The target was a DUF3024 domain-containing protein from an unclassified Paenibacillus, and the sequence used may represent only one domain of it. Its site lay across neighbouring helices and nearby loops and strands, a surface of mixed hydrophobic and charged side chains.

Target sequence: MAAIERDEFSRYRIGRLLDGYIQLKVPGSMRRDIRLAYCWEENGLTLSELRPALPESGWHSKDIVHFRLNNGKWAVCMKRKGAWSEVPMIPLHGDFEHQLEQVELDRHGLFWGE

Starting minibinder, 92 residues: MSEREKAEERLRRAEAKVPEYNNPNFRILSSSARVEGGKYVFSAEVRKKKKDGSVRVYRDSVEIDVEDTQDDNLRILLLAFFRNIGFIRALF

Predicted starting complex, target first:
Amino acid sequence: MAAIERDEFSRYRIGRLLDGYIQLKVPGSMRRDIRLAYCWEENGLTLSELRPALPESGWHSKDIVHFRLNNGKWAVCMKRKGAWSEVPMIPLHGDFEHQLEQVELDRHGLFWGE
Amino acid sequence: MSEREKAEERLRRAEAKVPEYNNPNFRILSSSARVEGGKYVFSAEVRKKKKDGSVRVYRDSVEIDVEDTQDDNLRILLLAFFRNIGFIRALF
């Protein structure tokens, strides 16, 4: 499973961006109660929310968004009925930073459950 | 141009590009973004209307190392800071 590892520079850049974004979105004082994490996958990456799985040990994960890379463009996907579906209101875009901004703005209330 | 002045110029350019996000439930009352001692320092005071109808004012500040931050990322980092002041606290 190595579809994205050939572009190590892009993965490094995106990883640095996500680390900073997560730091600003979830303050360190809250890390016992909620965390954000990302995971590289064969065709993109998934950003997930983690909460303690009390009374059990460990963390319960909830997938927030999947960024799918196809032919040099990023699609933004949300989970519907257990499967990732592209969000039609967010057009494909070549820059990951642009798509992360669309997810943060969340103009249609799809990702951050407010 | 000193390293500080270069960082200040990068920050100014990024601030100019931050998308508009004020709305009836969220308003920036004051903000600053500056460079101090090799760090970007973001500060803001925001007013939020929560789901229960209450209105709260939140203040926060954060520091990010200039050396750890790429220029292209400053815009989304500023946006994330401004939108998420007090957001997690309001959920708990």

All structures and binding effects described here were computed, and none has been tested by experiment. Each step altered the parent sequence, meaning the best design so far, and was judged against it. Target residues are labelled as such; all others are the binder's.

The first step combined R75→K and R83→N, in the second helix, with F92→W at the C-terminus. R75 had formed a salt bridge with target E101, R83 had engaged target E104 and L105 through side chain and backbone, and F92 had rested on target I34. The predicted result was a loss in affinity. K75 preserved the bridge, but N83 kept only a hydrogen bond to target E104, and W92 merely grazed target R51. Losing arginine's reach and charge at 83 may have contributed.

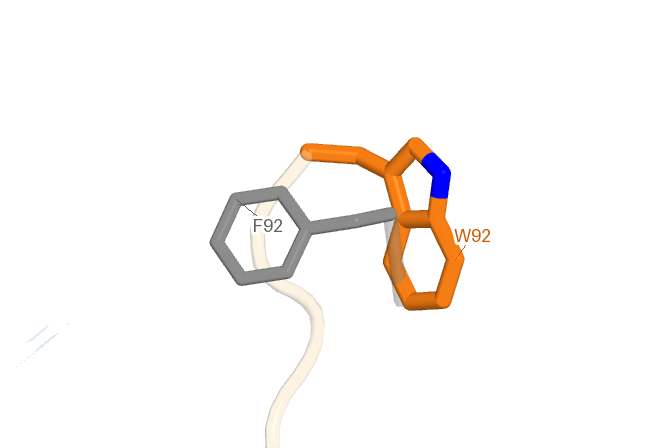
F92→W, with the old binder overlaid on the new pose and no target residue near enough to draw; close-ups show old side chains gray, new ones orange and target residues blue. Throughout, dashed lines are the polar contacts of just the one model drawn; the text follows the consensus of the predictions, so the two can differ.

F81→T replaced a second-helix aromatic that only brushed target L24. What it did was reduce predicted binding sharply. T81 brushed the same leucine, but contacts shifted elsewhere, with V62 leaving target L24 and D68 losing its salt bridge to target R16. The phenylalanine may have supported the binder's own fold, a role poorly suited to a small, polar threonine.

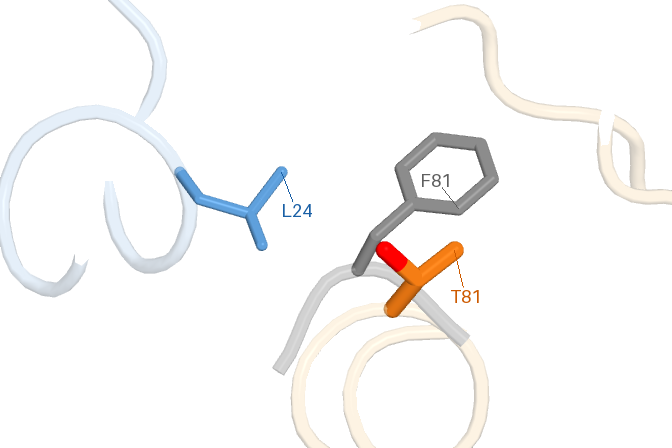
F81→T beside target L24.

N84→G removed a side chain near the end of the second helix that had hydrogen-bonded to target K25 and E104. After this substitution, predicted affinity was higher, and G84 joined the parent sequence. Glycine made only glancing contact with target L24, K25 and P27, while F87 gained packing against target W112. Its small size or flexible backbone probably let the following loop settle, outweighing the lost hydrogen bonds.

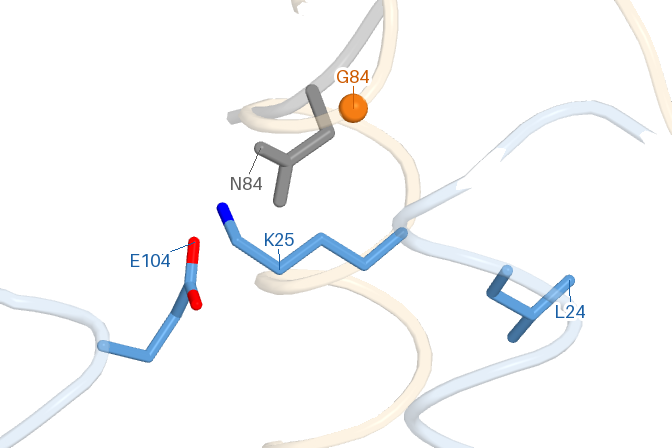
N84→G with target L24, K25 and E104.

Y21→R, in the first helix, came with the loop substitutions D68→S and F92→M. Y21 had lightly touched target L105, the D68 backbone had bonded to target R16, and F92 had skimmed target M30. The variant was expected to be less able to bind. R21 just reached target E114, S68 bonded to target R16, and M92 packed against target M30. These contacts offered no clear explanation.

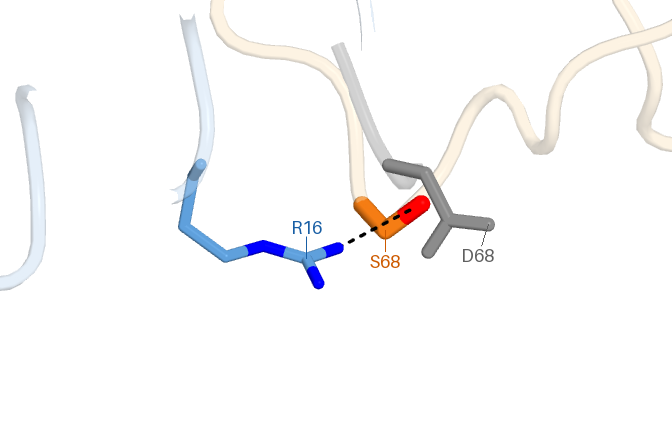
D68→S beside target R16.

The next step joined K17→R in the first helix to N23→K and Q70→E in loops. Only Q70 had held a steady contact, lying against target R13. Predicted affinity was classed as improved, and all three were retained. E70 added a salt bridge to target R13, K23 bonded to the backbone of target L105 and D106, and R17 had no steady partner yet. Either new polar interaction could have helped, since carboxylate complements arginine and lysine can donate hydrogen bonds to exposed carbonyls.

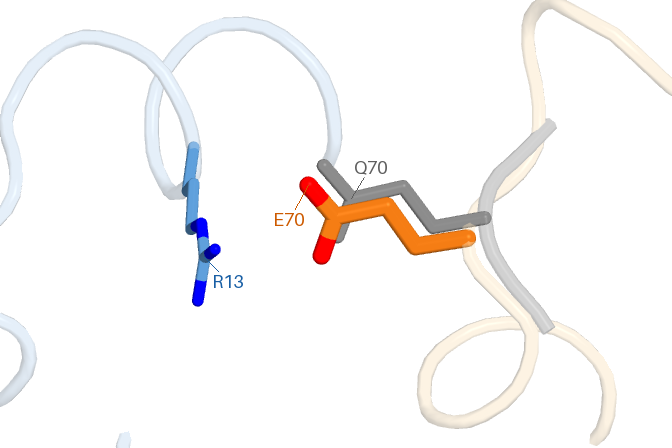
Q70→E beside target R13.

L77→K and I88→N made two hydrophobic positions polar. From the second helix, L77 had covered target G20, Y21 and L24; from the terminal loop, I88 had covered target M30 and I34. The models pointed to a loss in affinity. K77 no longer reached target Y21, N88 kept only target M30, and I76 lost target E104. Thinner packing was a possible cause, but neither substitution could be blamed individually.

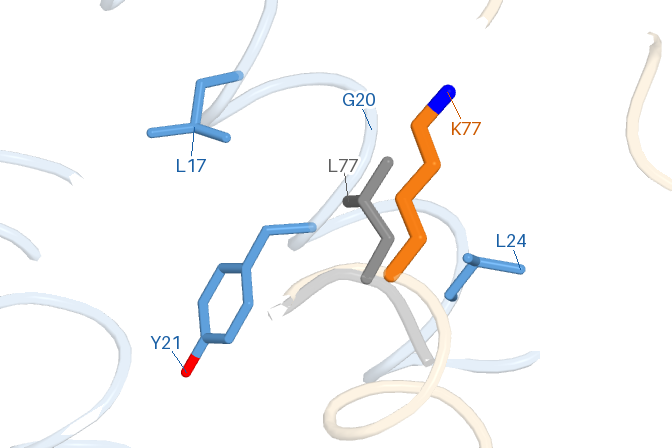
L77→K with target L17, G20, Y21 and L24.

N73→L altered a residue early in the second helix that lay against target L17. Its effect was to reduce computed binding greatly. Leucine kept that contact, yet V62, I76 and L77 each lost a packing partner. Although a hydrophobic neighbour might seem to invite leucine, asparagine's polar amide probably helped position this end of the helix.

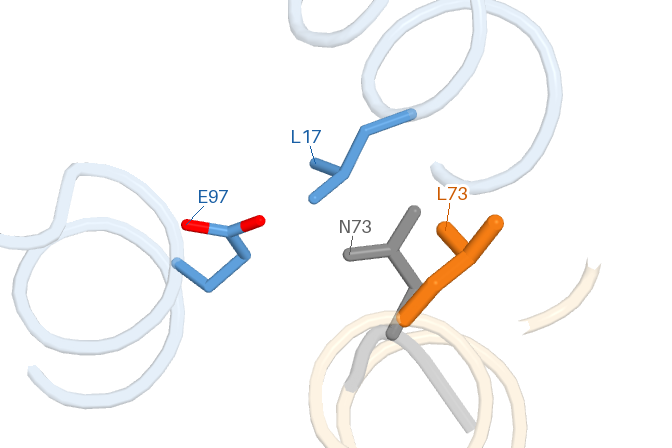
N73→L with target L17 and E97.

I76→L and L79→V were conservative changes along the same helix. I76 had nestled among target Y21, E97, L100, E101 and E104, and L79 had met target E104 and L105. Afterwards, modelled affinity was lower. L76 gained target L17 but lost E97 and E104, while the shorter V79 fell away from target L105. Branching and length thus appeared to matter even among similar side chains.

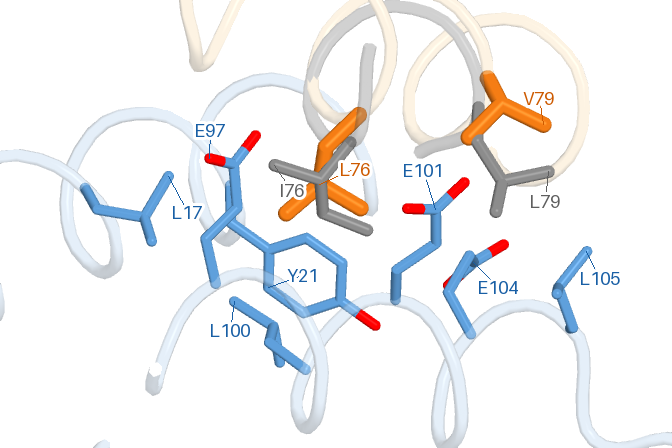
I76→L and L79→V with target L17, Y21, E97, L100, E101, E104 and L105.

I88→N then returned alongside R75→S. I88 still lay on target M30 and I34, and helical R75 still formed its salt bridge with target E101. This variant was predicted to be better able to bind, and it became the parent sequence. S75 had no steady contact, while N88 now kept both hydrophobic partners and added a hydrogen bond to target R51. An amide plausibly suited this partly polar patch, though the earlier pairing suggested that its value depended on context.

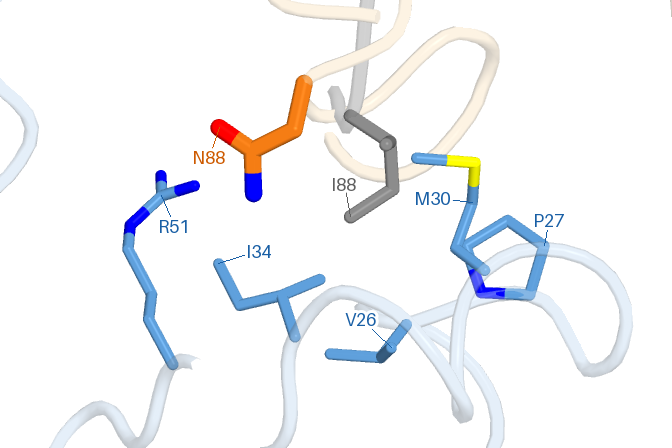
I88→N with target V26, P27, M30, I34 and R51.

Y21→K, D68→K and F81→W followed. Y21 had packed against target L105, while D68 and F81 had only skirted target R16 and L24, respectively. Computed affinity was severely compromised. K21 bonded to the backbone of target D106, K68 engaged target R16, and W81 packed on target L24, but I76 lost target Y21 and R83 lost target L105. The new contacts may have come at the cost of the second helix's seating.

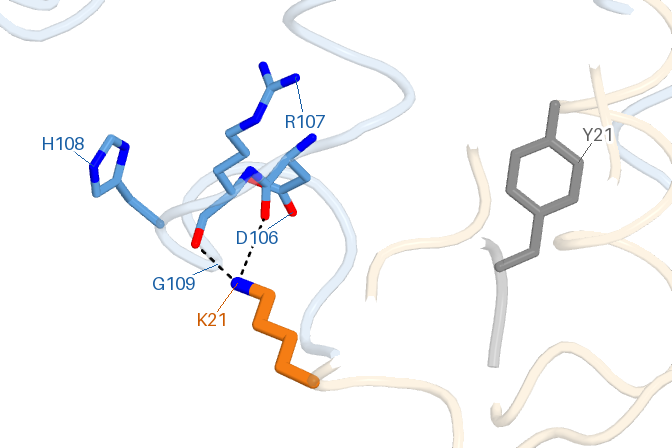
Y21→K, with the old binder overlaid on the new pose, near target D106, R107, H108 and G109.

Y21→K was next paired with A80→D. The tyrosine had rested on target L105, and A80, in the second helix, had fitted against target Y21 and K25. The prediction was a large loss in affinity. No reliable binding arrangement emerged, so contacts could not be assigned. Burying a carboxylate near target E104 would plausibly be costly, although the lysine may have shared responsibility.

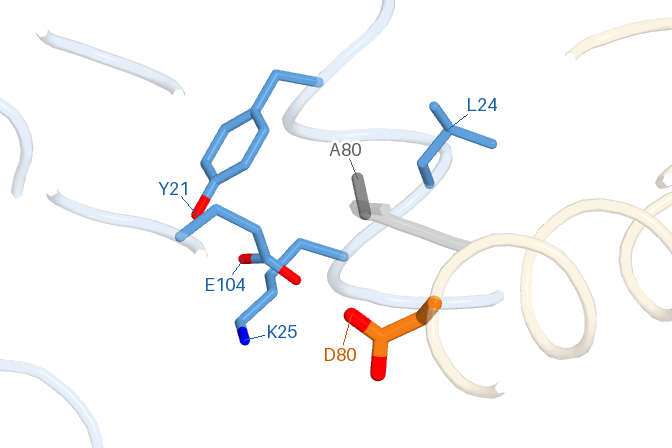
A80→D with target Y21, L24, K25 and E104.

L74→V shortened a second-helix residue with no consistent target contact. This left predicted binding essentially as it was, and the parent sequence kept leucine. Valine also stayed clear of the target, which probably explained the indifference.

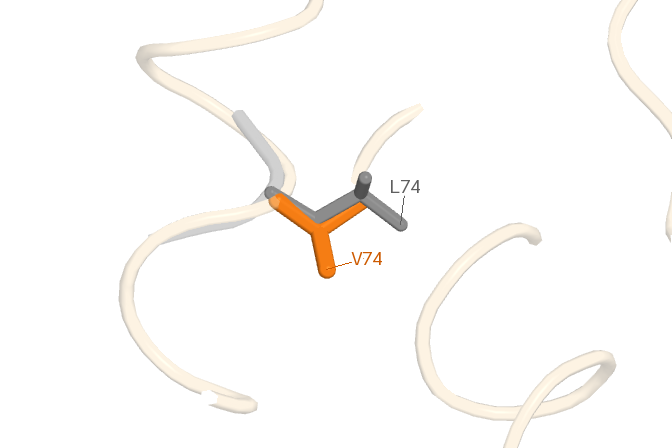
L74→V, with no target residue near enough to draw.

L77→K reappeared with V62→G, in the third strand, and F92→Q. L77 had covered target G20, Y21 and L24, V62 had packed on target L24, and F92 had grazed target D33 and R51. After these substitutions, expected affinity was higher, and all three were carried forward. K77 kept target G20 and L24, G62 scarcely touched the leucine, and Q92 had no steady partner. Meanwhile F42 reached target L24, I64 reached target G20, and the E63 backbone bonded to target Q23. Removing the valine side chain may have let the sheet approach more closely, though this was not tested alone.

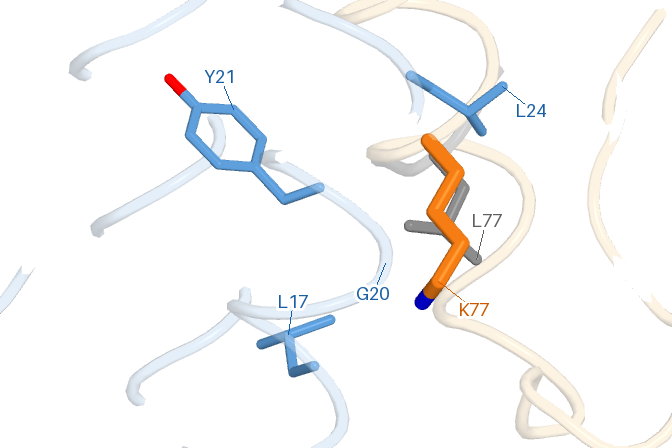
L77→K with target L17, G20, Y21 and L24.

The loop substitutions N25→D and F87→H accompanied K77→F. N25 had brushed target E114, K77 had lain on target G20 and L24, and F87 had been surrounded by target K25, V26, M30, I34 and W112. The variant was predicted to be less able to bind. D25 made no steady contact, whereas F77 added target L17 and Y21. H87 bonded to target E49 and the W112 backbone but packed only against the tryptophan. Those bonds probably could not replace phenylalanine's fit in a largely hydrophobic pocket.

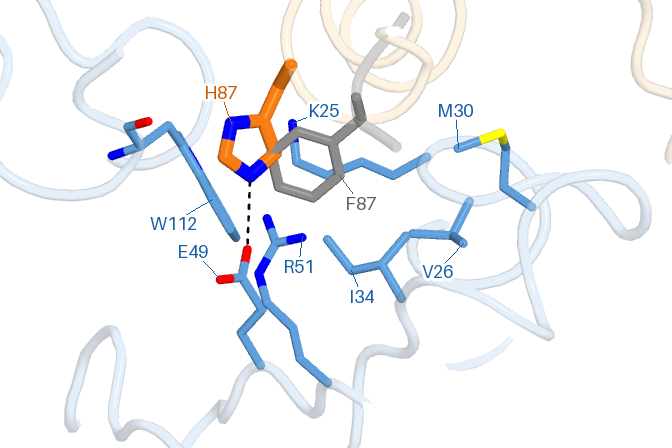
F87→H with target K25, V26, M30, I34, E49, R51 and W112.

K23→W and G86→F placed aromatics in two loops. K23 had bonded to the backbone of target L105 and D106, and G86 had just touched target M30. Modelled affinity was compromised. W23 moved to target R107, F86 barely reached target E114, and N88 lost its contacts with target D33. The added bulk may have displaced both loops.

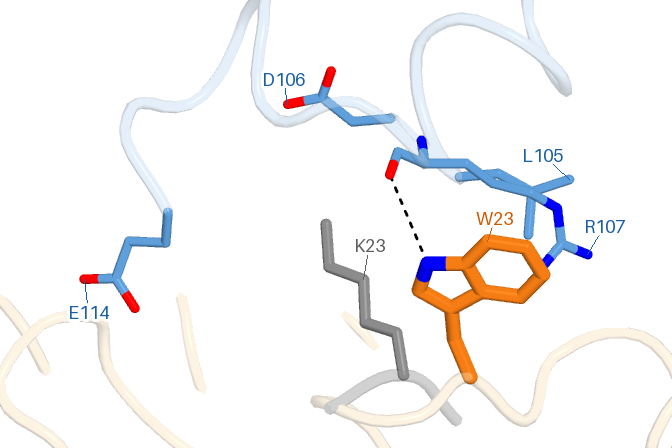
K23→W with target L105, D106, R107 and E114.

Y21→I, I64→L and I76→T changed the first helix, third strand and second helix together. Y21 had packed on target L105, I64 on target G20 and L24, and I76 in its niche between the target helices. The forecast was a steep loss in affinity. I21 hardly met target L105, L64 lost target G20, and T76 retained only target Y21 and L100. Poorer filling at all three positions was the likely cause.

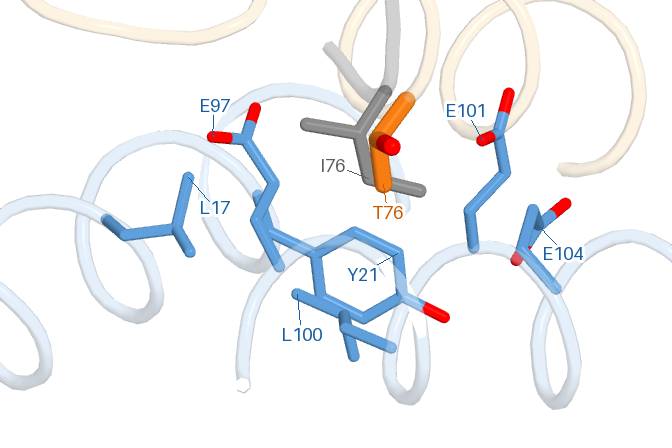
I76→T with target L17, Y21, E97, L100, E101 and E104.

R17→W, I64→Y and N88→E came next. In the parent sequence, R17 had by now formed a salt bridge with target E101, I64 lay on target G20 and L24, and N88 touched target M30 and bonded to target D33. Together they reduced predicted binding drastically. Y64 kept both partners, but W17 had none, and E88 shifted to target G113 and E114. The lost bridge and repulsion between the two glutamates probably both contributed.

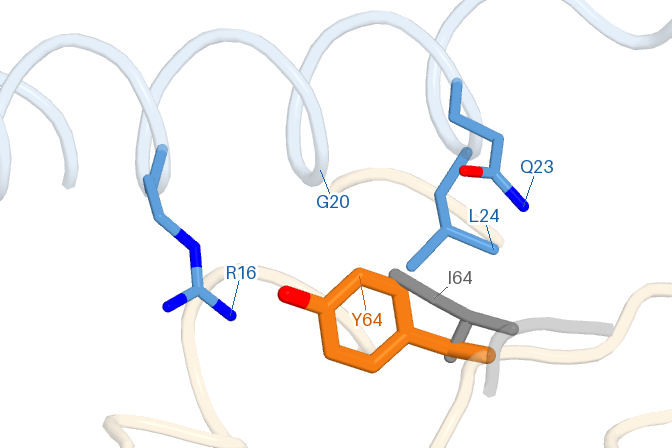
I64→Y with target R16, G20, Q23 and L24.

E67→D, in a loop, was combined with D72→V and F81→M in the second helix. The E67 backbone had bonded to target R16, D72 had skimmed target E97, and F81 had packed on target L24. Afterwards, computed affinity was much lower. V72 met target L17 and M81 kept target L24, but D67 lost its bond, and the contacts of F42 and E63 disappeared. The sheet seemed to have shifted, perhaps again because F81 had supported it.

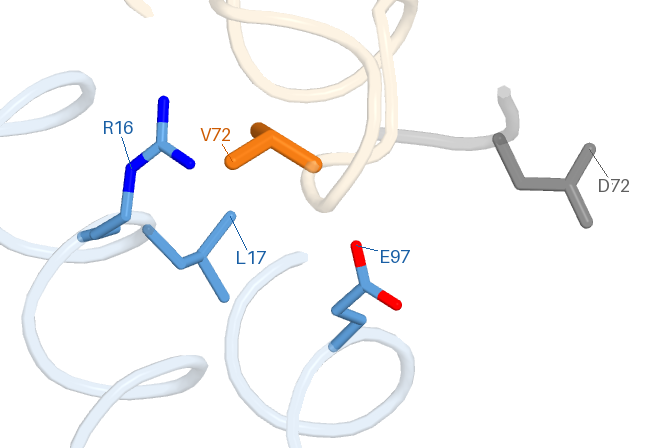
D72→V, with the old binder overlaid on the new pose, near target R16, L17 and E97.

The best design overall carried K17→R, N23→K, V62→G, Q70→E, R75→S, L77→K, N84→G, I88→N and F92→Q. Its interface was modelled with confidence, and it was predicted to bind far better than the starting minibinder.

Final sequence: MSEREKAEERLRRAEARVPEYNKPNFRILSSSARVEGGKYVFSAEVRKKKKDGSVRVYRDSGEIDVEDTEDDNLSIKLLAFFRGIGFNRALQ

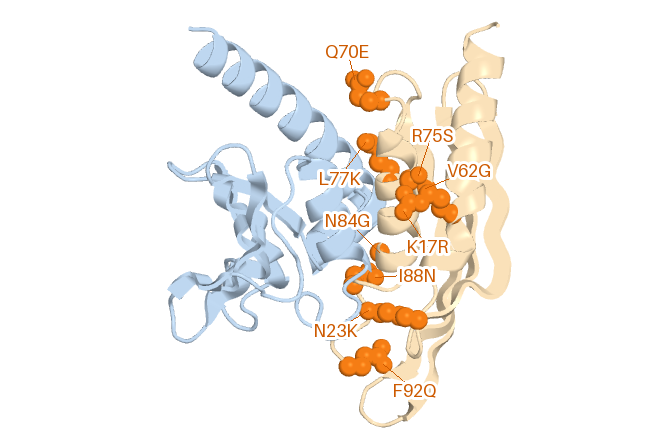
The whole final complex, with the target pale blue, the binder pale orange and side chains differing from the start as orange spheres.

For this target, the predictions favored a closely fitted second helix: polar N73 at its start, isoleucine at 76 between the target helices, leucine at 79 and arginine at 83 over target E104 and L105, and small, uncharged A80. Target L24 was best met by F42, I64, F81 and the aliphatic stem of K77, with glycine at 62. Beyond the helix, the models preferred glycine at 84, phenylalanine at 87 in the pocket by target W112, and a neutral amide at 88. At the rim they favored Y21 on target L105, and basic R17 and K23 facing target E101 and backbone carbonyls.

The predictions argued most directly against leucine at 73 and threonine at 81. Evidence from combined substitutions also discouraged reshaping 21, 64 or 76, adding bulky aromatics at 23 and 86, and placing acids at 80 or 88 near the target's glutamates. Throughout, they favored preserving the fit of the whole interface over gaining any single contact.